The target, an integron gene cassette protein from Pseudomonadota (possibly a single domain of it): MPITPDQNQILAFAVYELRLLLAGHLGSNSQGDPSVRTAAHLAYALHNQALAVLEGKSFDPVQAVEAIAGVDKRFGENFLQQLSEAVNRAV

The starting design, an 87-residue minibinder: MSLDPEDVTMKSVYIFLLRRLLGAPPDDELLERIAERFAAVAYYFPEGRGLLRSLLRLKDGGSDEEIDRLRREQIRRFERFMRRRRR

A model of the two together, with the target as the first chain:
Amino acid sequence: MPITPDQNQILAFAVYELRLLLAGHLGSNSQGDPSVRTAAHLAYALHNQALAVLEGKSFDPVQAVEAIAGVDKRFGENFLQQLSEAVNRAV
Amino acid sequence: MSLDPEDVTMKSVYIFLLRRLLGAPPDDELLERIAERFAAVAYYFPEGRGLLRSLLRLKDGGSDEEIDRLRREQIRRFERFMRRRRR
């Protein structure tokens, strides 16, 4: 039987691969673009959830929100507010 | 104004992440490598398709054949990843 990803699995795999890419890019480019660096921290924060989804666990929106809030606190960002605006616009 | 976790989906979070990367001015090599890792997502979501075409247009104009090749390559990497973890 071929392994065909569902929608959540392909999203999770993309984040997994993206985190690896960004870790390599930032490791070789200490003067990288600040916007890329801060977006990489979002990918890092979501990485463990992505692995959990790939292992068959459900996406946990509470943990995702907490992870993003942690990035905001650590780096002085407002990503959670930006996400809230995007989500509320879609509703 | 607070965010209700029940309204948060994996799609909304991950598309948000990609839009943040596209709003940054990364170099062409990084953009191409991002596209390689986003191609299969674009297949499943209309919002992702528009974002991927923007990425590929910055690089070289992105044909349907190129998009499909990148998608197939990502799916092959997914299959290898999952096969290793099923033991």

The site was a broad, mostly helical surface. Its center was hydrophobic, lined by the target's Leu11, Leu18, Leu42, Leu46, Phe59, Phe79 and Leu83, and the binder laid its first helix across it, from Met10 to Ala24. The binder's N-terminal loop ran past the target's Val62 and Ser84, its second helix lay along the target's Ile10, Leu21 and His25, and its fourth helix covered the target's Phe13 and Leu54, forming salt bridges to Glu17 and Glu55.

All structures here were modeled, so every effect on binding is a prediction and not a measurement. Each candidate was built on the baseline, the best design up to that point, and compared with it.

The first candidate combined R33F, V41I and E79D, which probably impaired predicted binding. The binder's Phe33 met the target's Leu21 just as arginine had, and Ile41 kept the target's Leu11 but lost Ile10. Asp79 gained a hydrogen bond to the backbone of the target's Ile3, while the binder's Gln74 lost its bond to Glu17. No single mutation could be blamed, and the starting design remained the baseline.

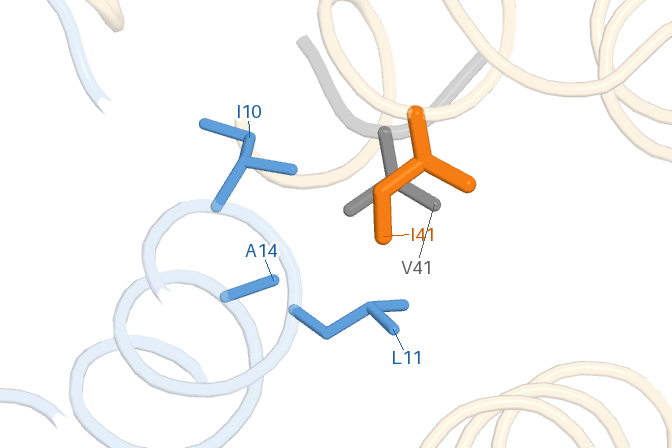
V41I beside the target's Ile10, Leu11 and Ala14, with the old side chain gray, the new one orange and target residues blue. Dashes in these pictures mark polar contacts in a single prediction; the discussion ignores those that don't recur across predictions.

With M1F, L17Y and R33V, the binder's engagement with the target was predicted to be impaired. Phe1 added the target's Leu80 but gave up a backbone hydrogen bond to Ser84, and Val33 still touched the target's Leu21. In the first helix, Tyr17 traded the target's Leu18 for Leu46 and hydrogen-bonded to the backbone of Ala39. A large, polar-tipped ring may have suited this greasy hollow poorly, though it was not tested alone. The set was dropped.

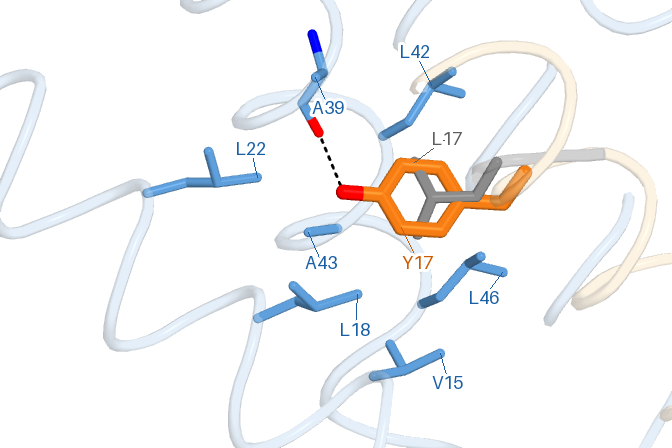
L17Y among the target's Leu18, Ala39, Leu42, Ala43 and Leu46.

S12A appeared to have no real effect on modeled binding. The binder's Ser12 only grazed the target's Leu83 and Val87, and alanine did the same, so removing the hydroxyl changed little at the interface. Serine was retained.

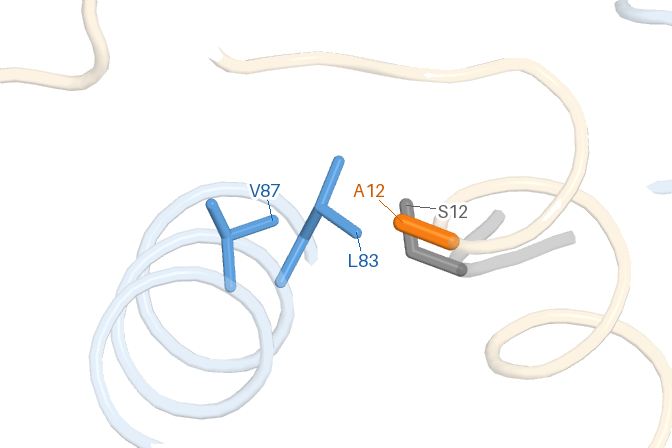
S12A near the target's Leu83 and Val87.

K11E likely favored complex formation, according to the prediction. Lysine and glutamate alike merely brushed the target's Leu11, so direct contacts did not explain the gain. Nearby, the binder's Tyr14 took over from Leu17 in touching the target's Leu18, and the binder's Arg20 formed a hydrogen bond to Gln82. Charge can act over a distance, which may be why reversing it mattered. This candidate became the baseline.

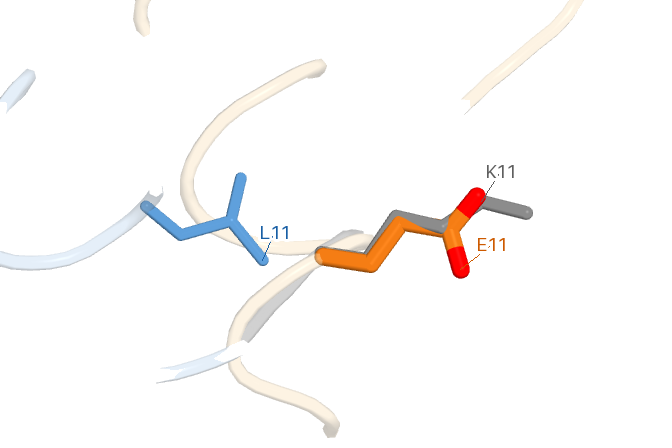
K11E next to the target's Leu11.

L21R probably weakened binding in the model. The binder's Leu21, late in the first helix, had rested against the target's Leu22 and Ala39. Arginine kept Leu22 and reached Leu18 but lost Ala39. These neighbors offered nothing to pair with a positive charge, a plausible reason for the loss, and leucine stayed.

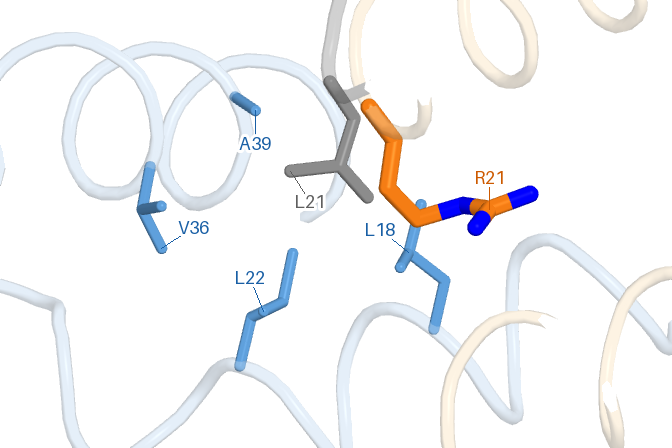
L21R with the target's Leu18, Leu22, Val36 and Ala39.

Once the binder took on L17W, V41S and Y44Q, its predicted engagement was severely impaired. Trp17 added the target's Leu18, Leu22 and Ala39 to leucine's partners, Leu42 and Ala43, and bonded to the Ala39 backbone. In the second helix, Ser41 and Gln44 both let go of the target's Ile10. Crowding by the indole, uncovering of Ile10, or both could have been responsible. None of the three was kept.

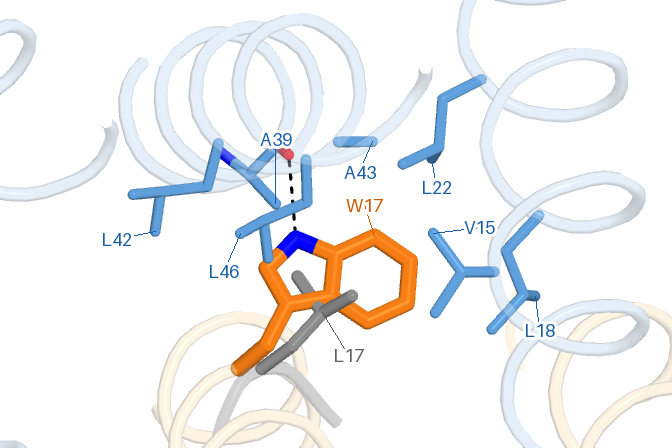
L17W surrounded by the target's Leu18, Leu22, Ala39, Leu42 and Ala43.

R20Y appeared to reduce computed binding to the target. The binder's Arg20 had laid its aliphatic stem along the target's Leu42 and Phe79 while hydrogen-bonding to Gln82. Tyrosine kept Phe79 but otherwise turned to Ser35 and Ala39. A flexible side chain with a greasy stem and a charged tip seemed the better match for this border between nonpolar and polar surface, and arginine remained.

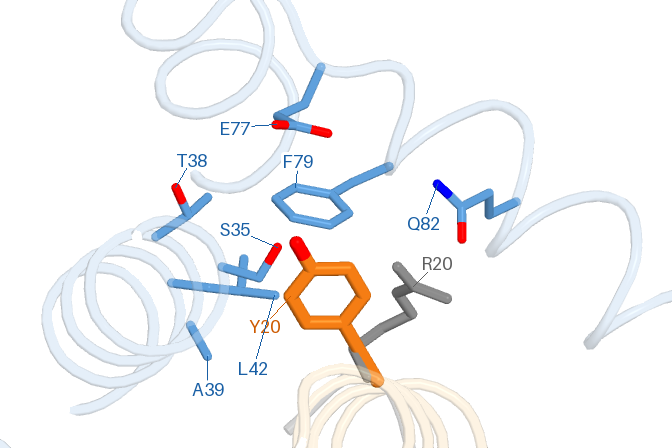
R20Y near the target's Ser35, Ala39, Leu42, Phe79 and Gln82.

Together, L3Q, F16R and V41I were predicted to disfavor complex formation. Of the target residues that the binder's Leu3 had covered, glutamine held Leu80 but released Leu83, Ser84 and Val87. Arg16 hydrogen-bonded to the target's Gln82 but lost phenylalanine's contact with Leu42, and Ile41 had no lasting partner. Each mutation surrendered hydrophobic contact, which the new polar bonds apparently did not repay. The baseline stood.

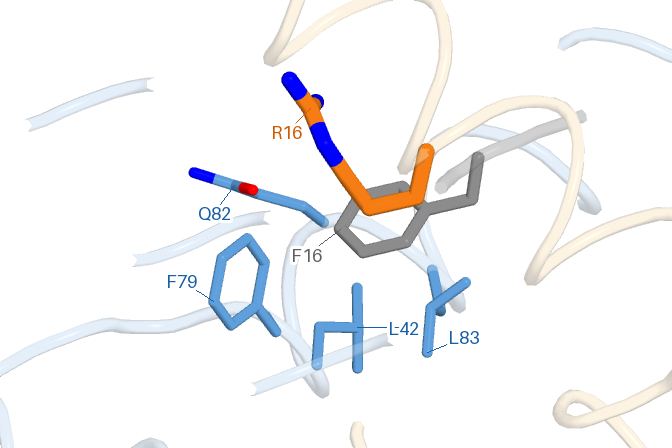
F16R with the target's Leu42, Phe79, Gln82 and Leu83.

S12A, now made on the baseline carrying Glu11, probably impaired predicted binding. As before, either side chain only skimmed the target's Leu83 and Val87. Elsewhere, the binder's Arg20 lost its bond to the target's Gln82, and Met82 parted from Leu54. Local contacts gave no reason for the drop, but the result showed that a mutation neutral in one background need not be neutral in another. It was not adopted.

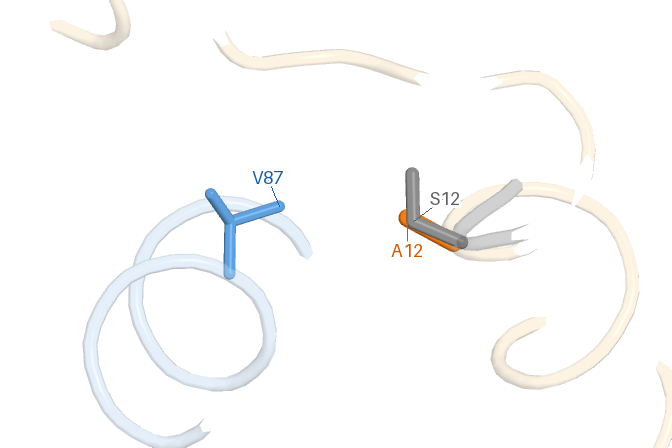
S12A beside the target's Val87.

If the binder carried V13L, V41A and Q74G, its engagement was expected to suffer. Leu13 extended beyond valine's partner, the target's Leu46, to Phe59 and Leu83, and Ala41 kept the target's Ile10 and Leu11. Gly74 lost the hydrogen bond to the target's Glu17 and most of its contact with Phe13. Glycine also tends to destabilize helices, making it a reasonable but unconfirmed suspect. All three were discarded.

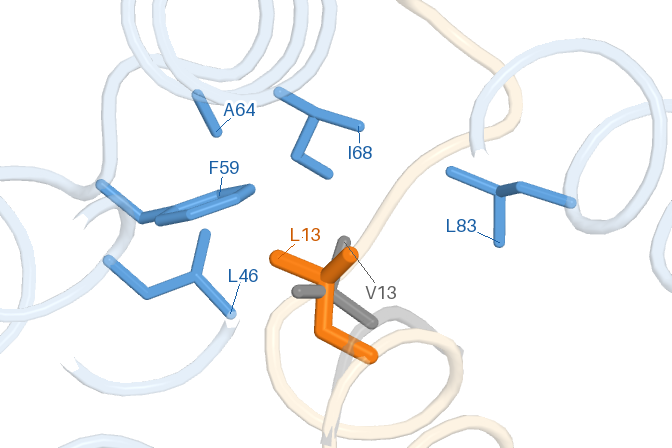
V13L among the target's Leu46, Phe59 and Leu83.

M10I appeared to hinder binding in the prediction. At the start of the first helix, the binder's Met10 had nestled among the target's Asn8, Leu11, Ala12 and Phe59. Isoleucine exchanged Asn8 for Val53 and kept the rest. Both residues are hydrophobic, so shape was the likelier cause: methionine is slender and flexible, whereas isoleucine branches close to the backbone. Methionine was kept.

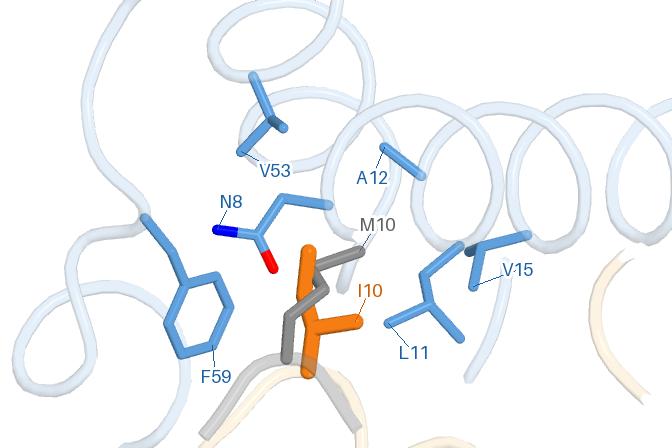
M10I with the target's Asn8, Leu11, Ala12, Val53 and Phe59.

L30T likely disfavored formation of the modeled complex. From the second helix, the binder's Leu30 had reached the target's Leu21, Leu22 and His25. The shorter, more polar threonine held none of them consistently, presumably leaving that patch uncovered. The baseline did not change.

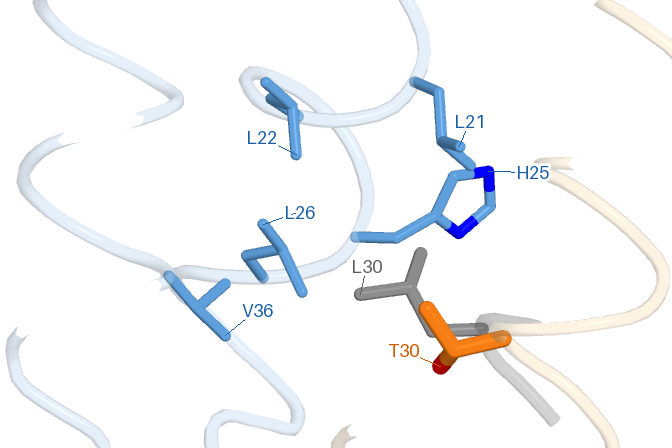
L30T near the target's Leu21, Leu22 and His25.

L30I probably lowered predicted binding too. Isoleucine did reach the target, keeping Leu21 and His25 and touching Val36 in place of Leu22, so hydrophobicity alone was not enough. Threonine and isoleucine both branch at the beta carbon, and leucine's more distant branch may have better suited both the helix and the patch. Leucine again stayed.

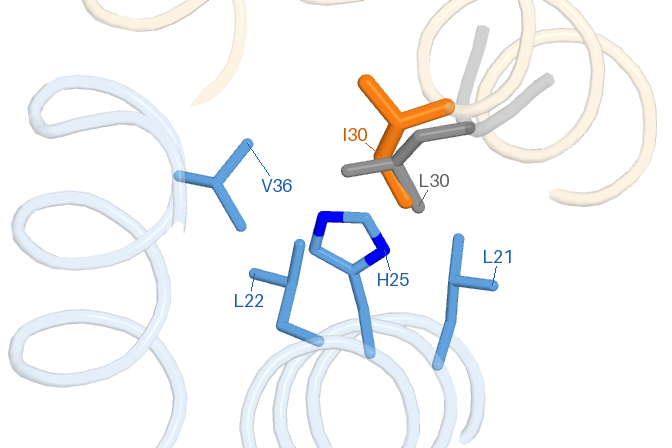
L30I near the target's Leu21, Leu22, His25 and Val36.

When the binder took on V13I, its computed engagement was impaired. Isoleucine kept valine's contact with the target's Leu46 and added Phe59, with no contact lost. The contacts therefore did not account for the result, although this position, in the middle of the interface, may have had little room for another carbon. That reading would also fit the earlier candidate containing V13L. Valine was retained.

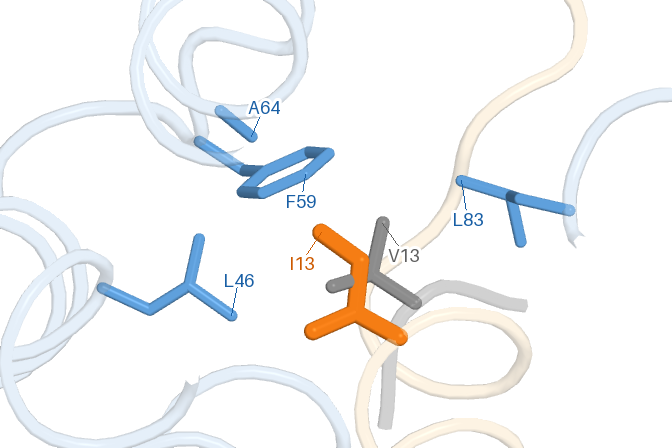
V13I beside the target's Leu46 and Phe59.

The combination of F16L, P25N and F45I appeared to improve predicted binding. The binder's Leu16 preserved phenylalanine's contacts with the target's Leu42, Phe79, Gln82 and Leu83, and also reached Ile68. In the loops, Asn25 gave up a faint touch on the target's Val36, and Ile45 left Leu11. Along the first helix, Met10, Val13 and Leu17 gained the target's Val15, Phe59 and Leu18, respectively. The smaller residue at position 16 may have let the helix settle more closely, but its share could not be separated. All three entered the baseline.

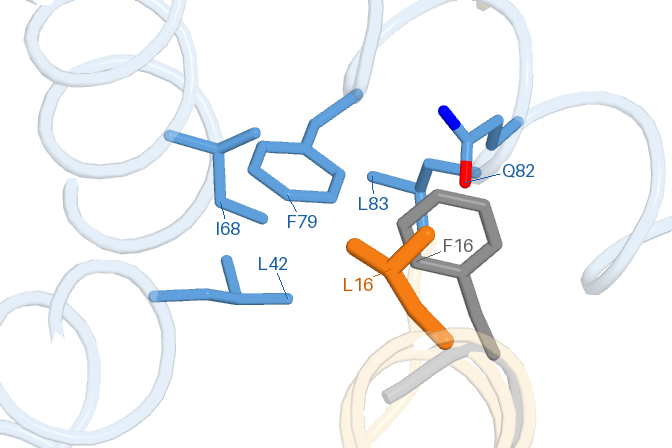
F16L among the target's Leu42, Ile68, Phe79, Gln82 and Leu83.

E11A likely left predicted complex formation unaffected. The binder's Glu11 had been at the fringe of the target's Gln7 and Leu11, and alanine remained just within reach of Leu11. Since the acid proved dispensable here, the earlier benefit of K11E may have come mostly from removing lysine. Glutamate stayed in the baseline.

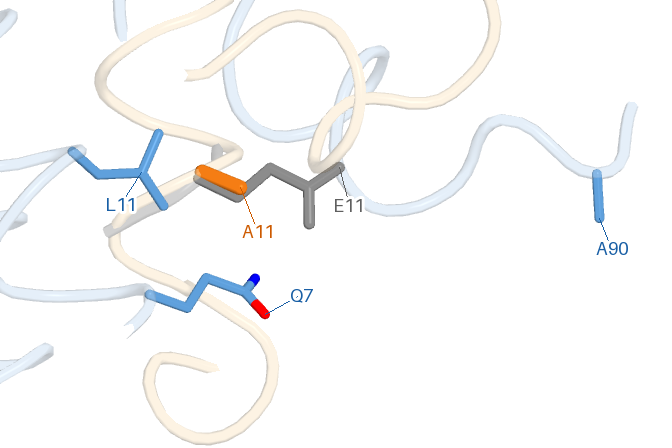
E11A near the target's Gln7, Leu11 and Ala90.

E11P probably impaired binding in the model. Proline sat more firmly against the target's Leu11 than glutamate had, while the binder's Arg20 lost touch with the target's Thr38. Proline restricts the backbone and cannot donate an amide hydrogen bond, so it may have distorted the start of the first helix. It was not carried forward.

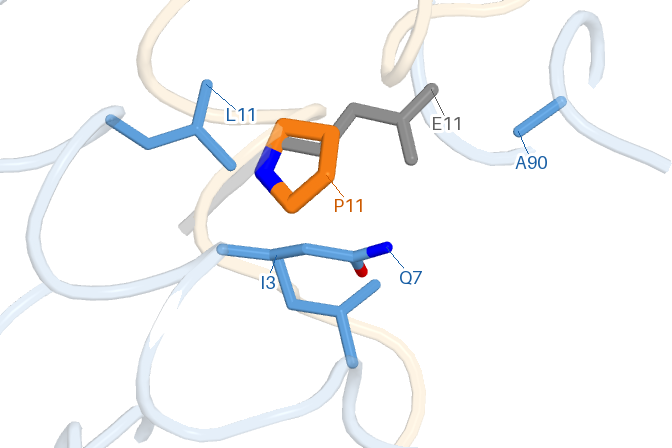
E11P near the target's Gln7, Leu11 and Ala90.

With L3V, P5V and Y44D, the binder's engagement was predicted to be enhanced. In the N-terminal loop, Val3 kept the target's Leu83 and Ser84 and added Val65, while Val5 spread from the target's Val62 to Pro61 and Val65. Asp44 withdrew from the target's Ile10 and only grazed Gln7. The two valines, closing on a shared hydrophobic patch, offered the simplest explanation, though no mutation was isolated. This candidate became the baseline.

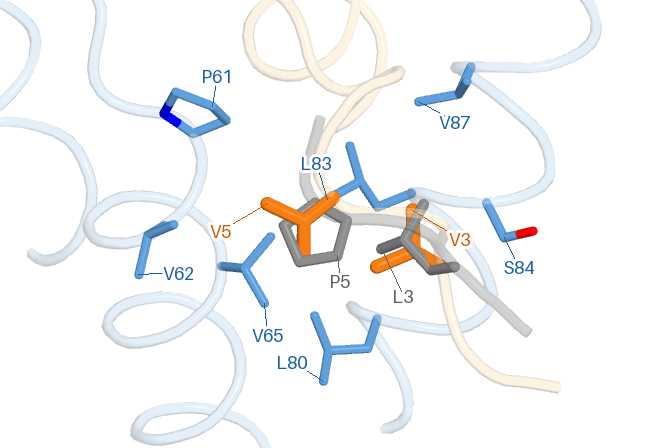
L3V and P5V with the target's Pro61, Val62, Val65, Leu83 and Ser84.

T9S, R19T and E36R together appeared to impair modeled binding severely. The binder's position 9 stayed marginal to the target's Phe59, and position 36 had no stable partner before or after. Thr19 removed a positive charge near the target's Arg89, which would ordinarily be expected to help. Elsewhere, the binder's Tyr14 lost the target's Leu18, and Arg37 lost Leu21. Contacts at the mutated positions did not explain so large a drop, and effects on the binder's own fold were possible. The set was dropped.

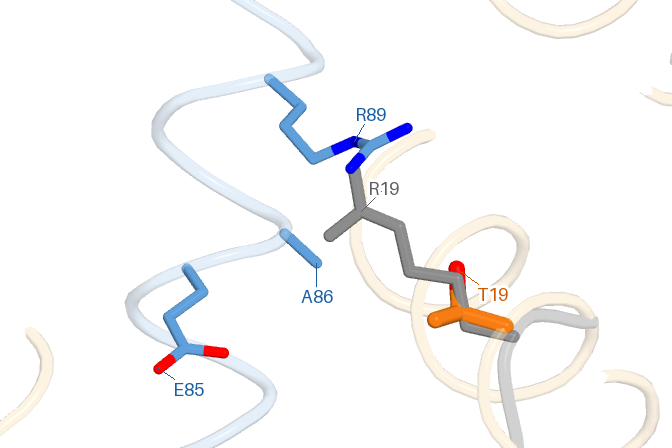
R19T near the target's Glu85, Ala86 and Arg89.

The best design overall thus carried L3V, P5V, K11E, F16L, P25N, Y44D and F45I. It was predicted to bind far better than the start, with a confidently modeled interface.

Its sequence: MSVDVEDVTMESVYILLLRRLLGANPDDELLERIAERFAAVAYDIPEGRGLLRSLLRLKDGGSDEEIDRLRREQIRRFERFMRRRRR

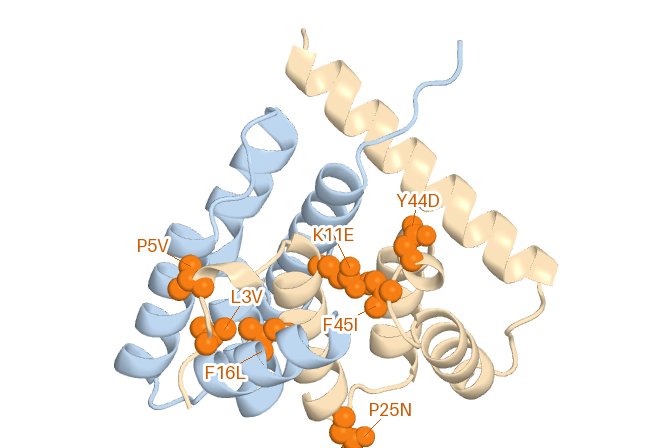
The whole final complex, with the target pale blue, the binder pale orange and side chains that differ from the start as orange spheres.

For this target, the predictions favor a helix with closely fitted hydrophobic side chains along the center of the site. On the binder, that means flexible Met10 by the target's Ala12 and Phe59, small Val13 over Leu46, Tyr14 over Val15 and Leu18, and leucines at 16, 17 and 21 against the surface formed by Leu22, Leu42 and Phe79. Leu30 should cover the target's Leu21 and His25, and valines at 3 and 5 suit the patch around Val65. The support for positions 3, 5, 16 and 17 comes only from combined mutations, and Tyr14 was never varied.

At the margins, the predictions favor the binder's Arg20, which finished with its stem on the target's Phe79 and a salt bridge to Glu77, and glutamate or alanine at position 11. The best design also kept Gln74 and Arg77 paired with the target's Glu17, and Phe78 and Phe81 over Phe13 and Leu54, though none was tested alone. The models argue against extra bulk at binder position 13 and possibly 17, beta-branching at 10 and 30, a positive charge at 21, tyrosine at 20, and lysine or proline at 11. Added contacts often accompanied weaker predicted binding, so a side chain should be chosen for how well it fits its space.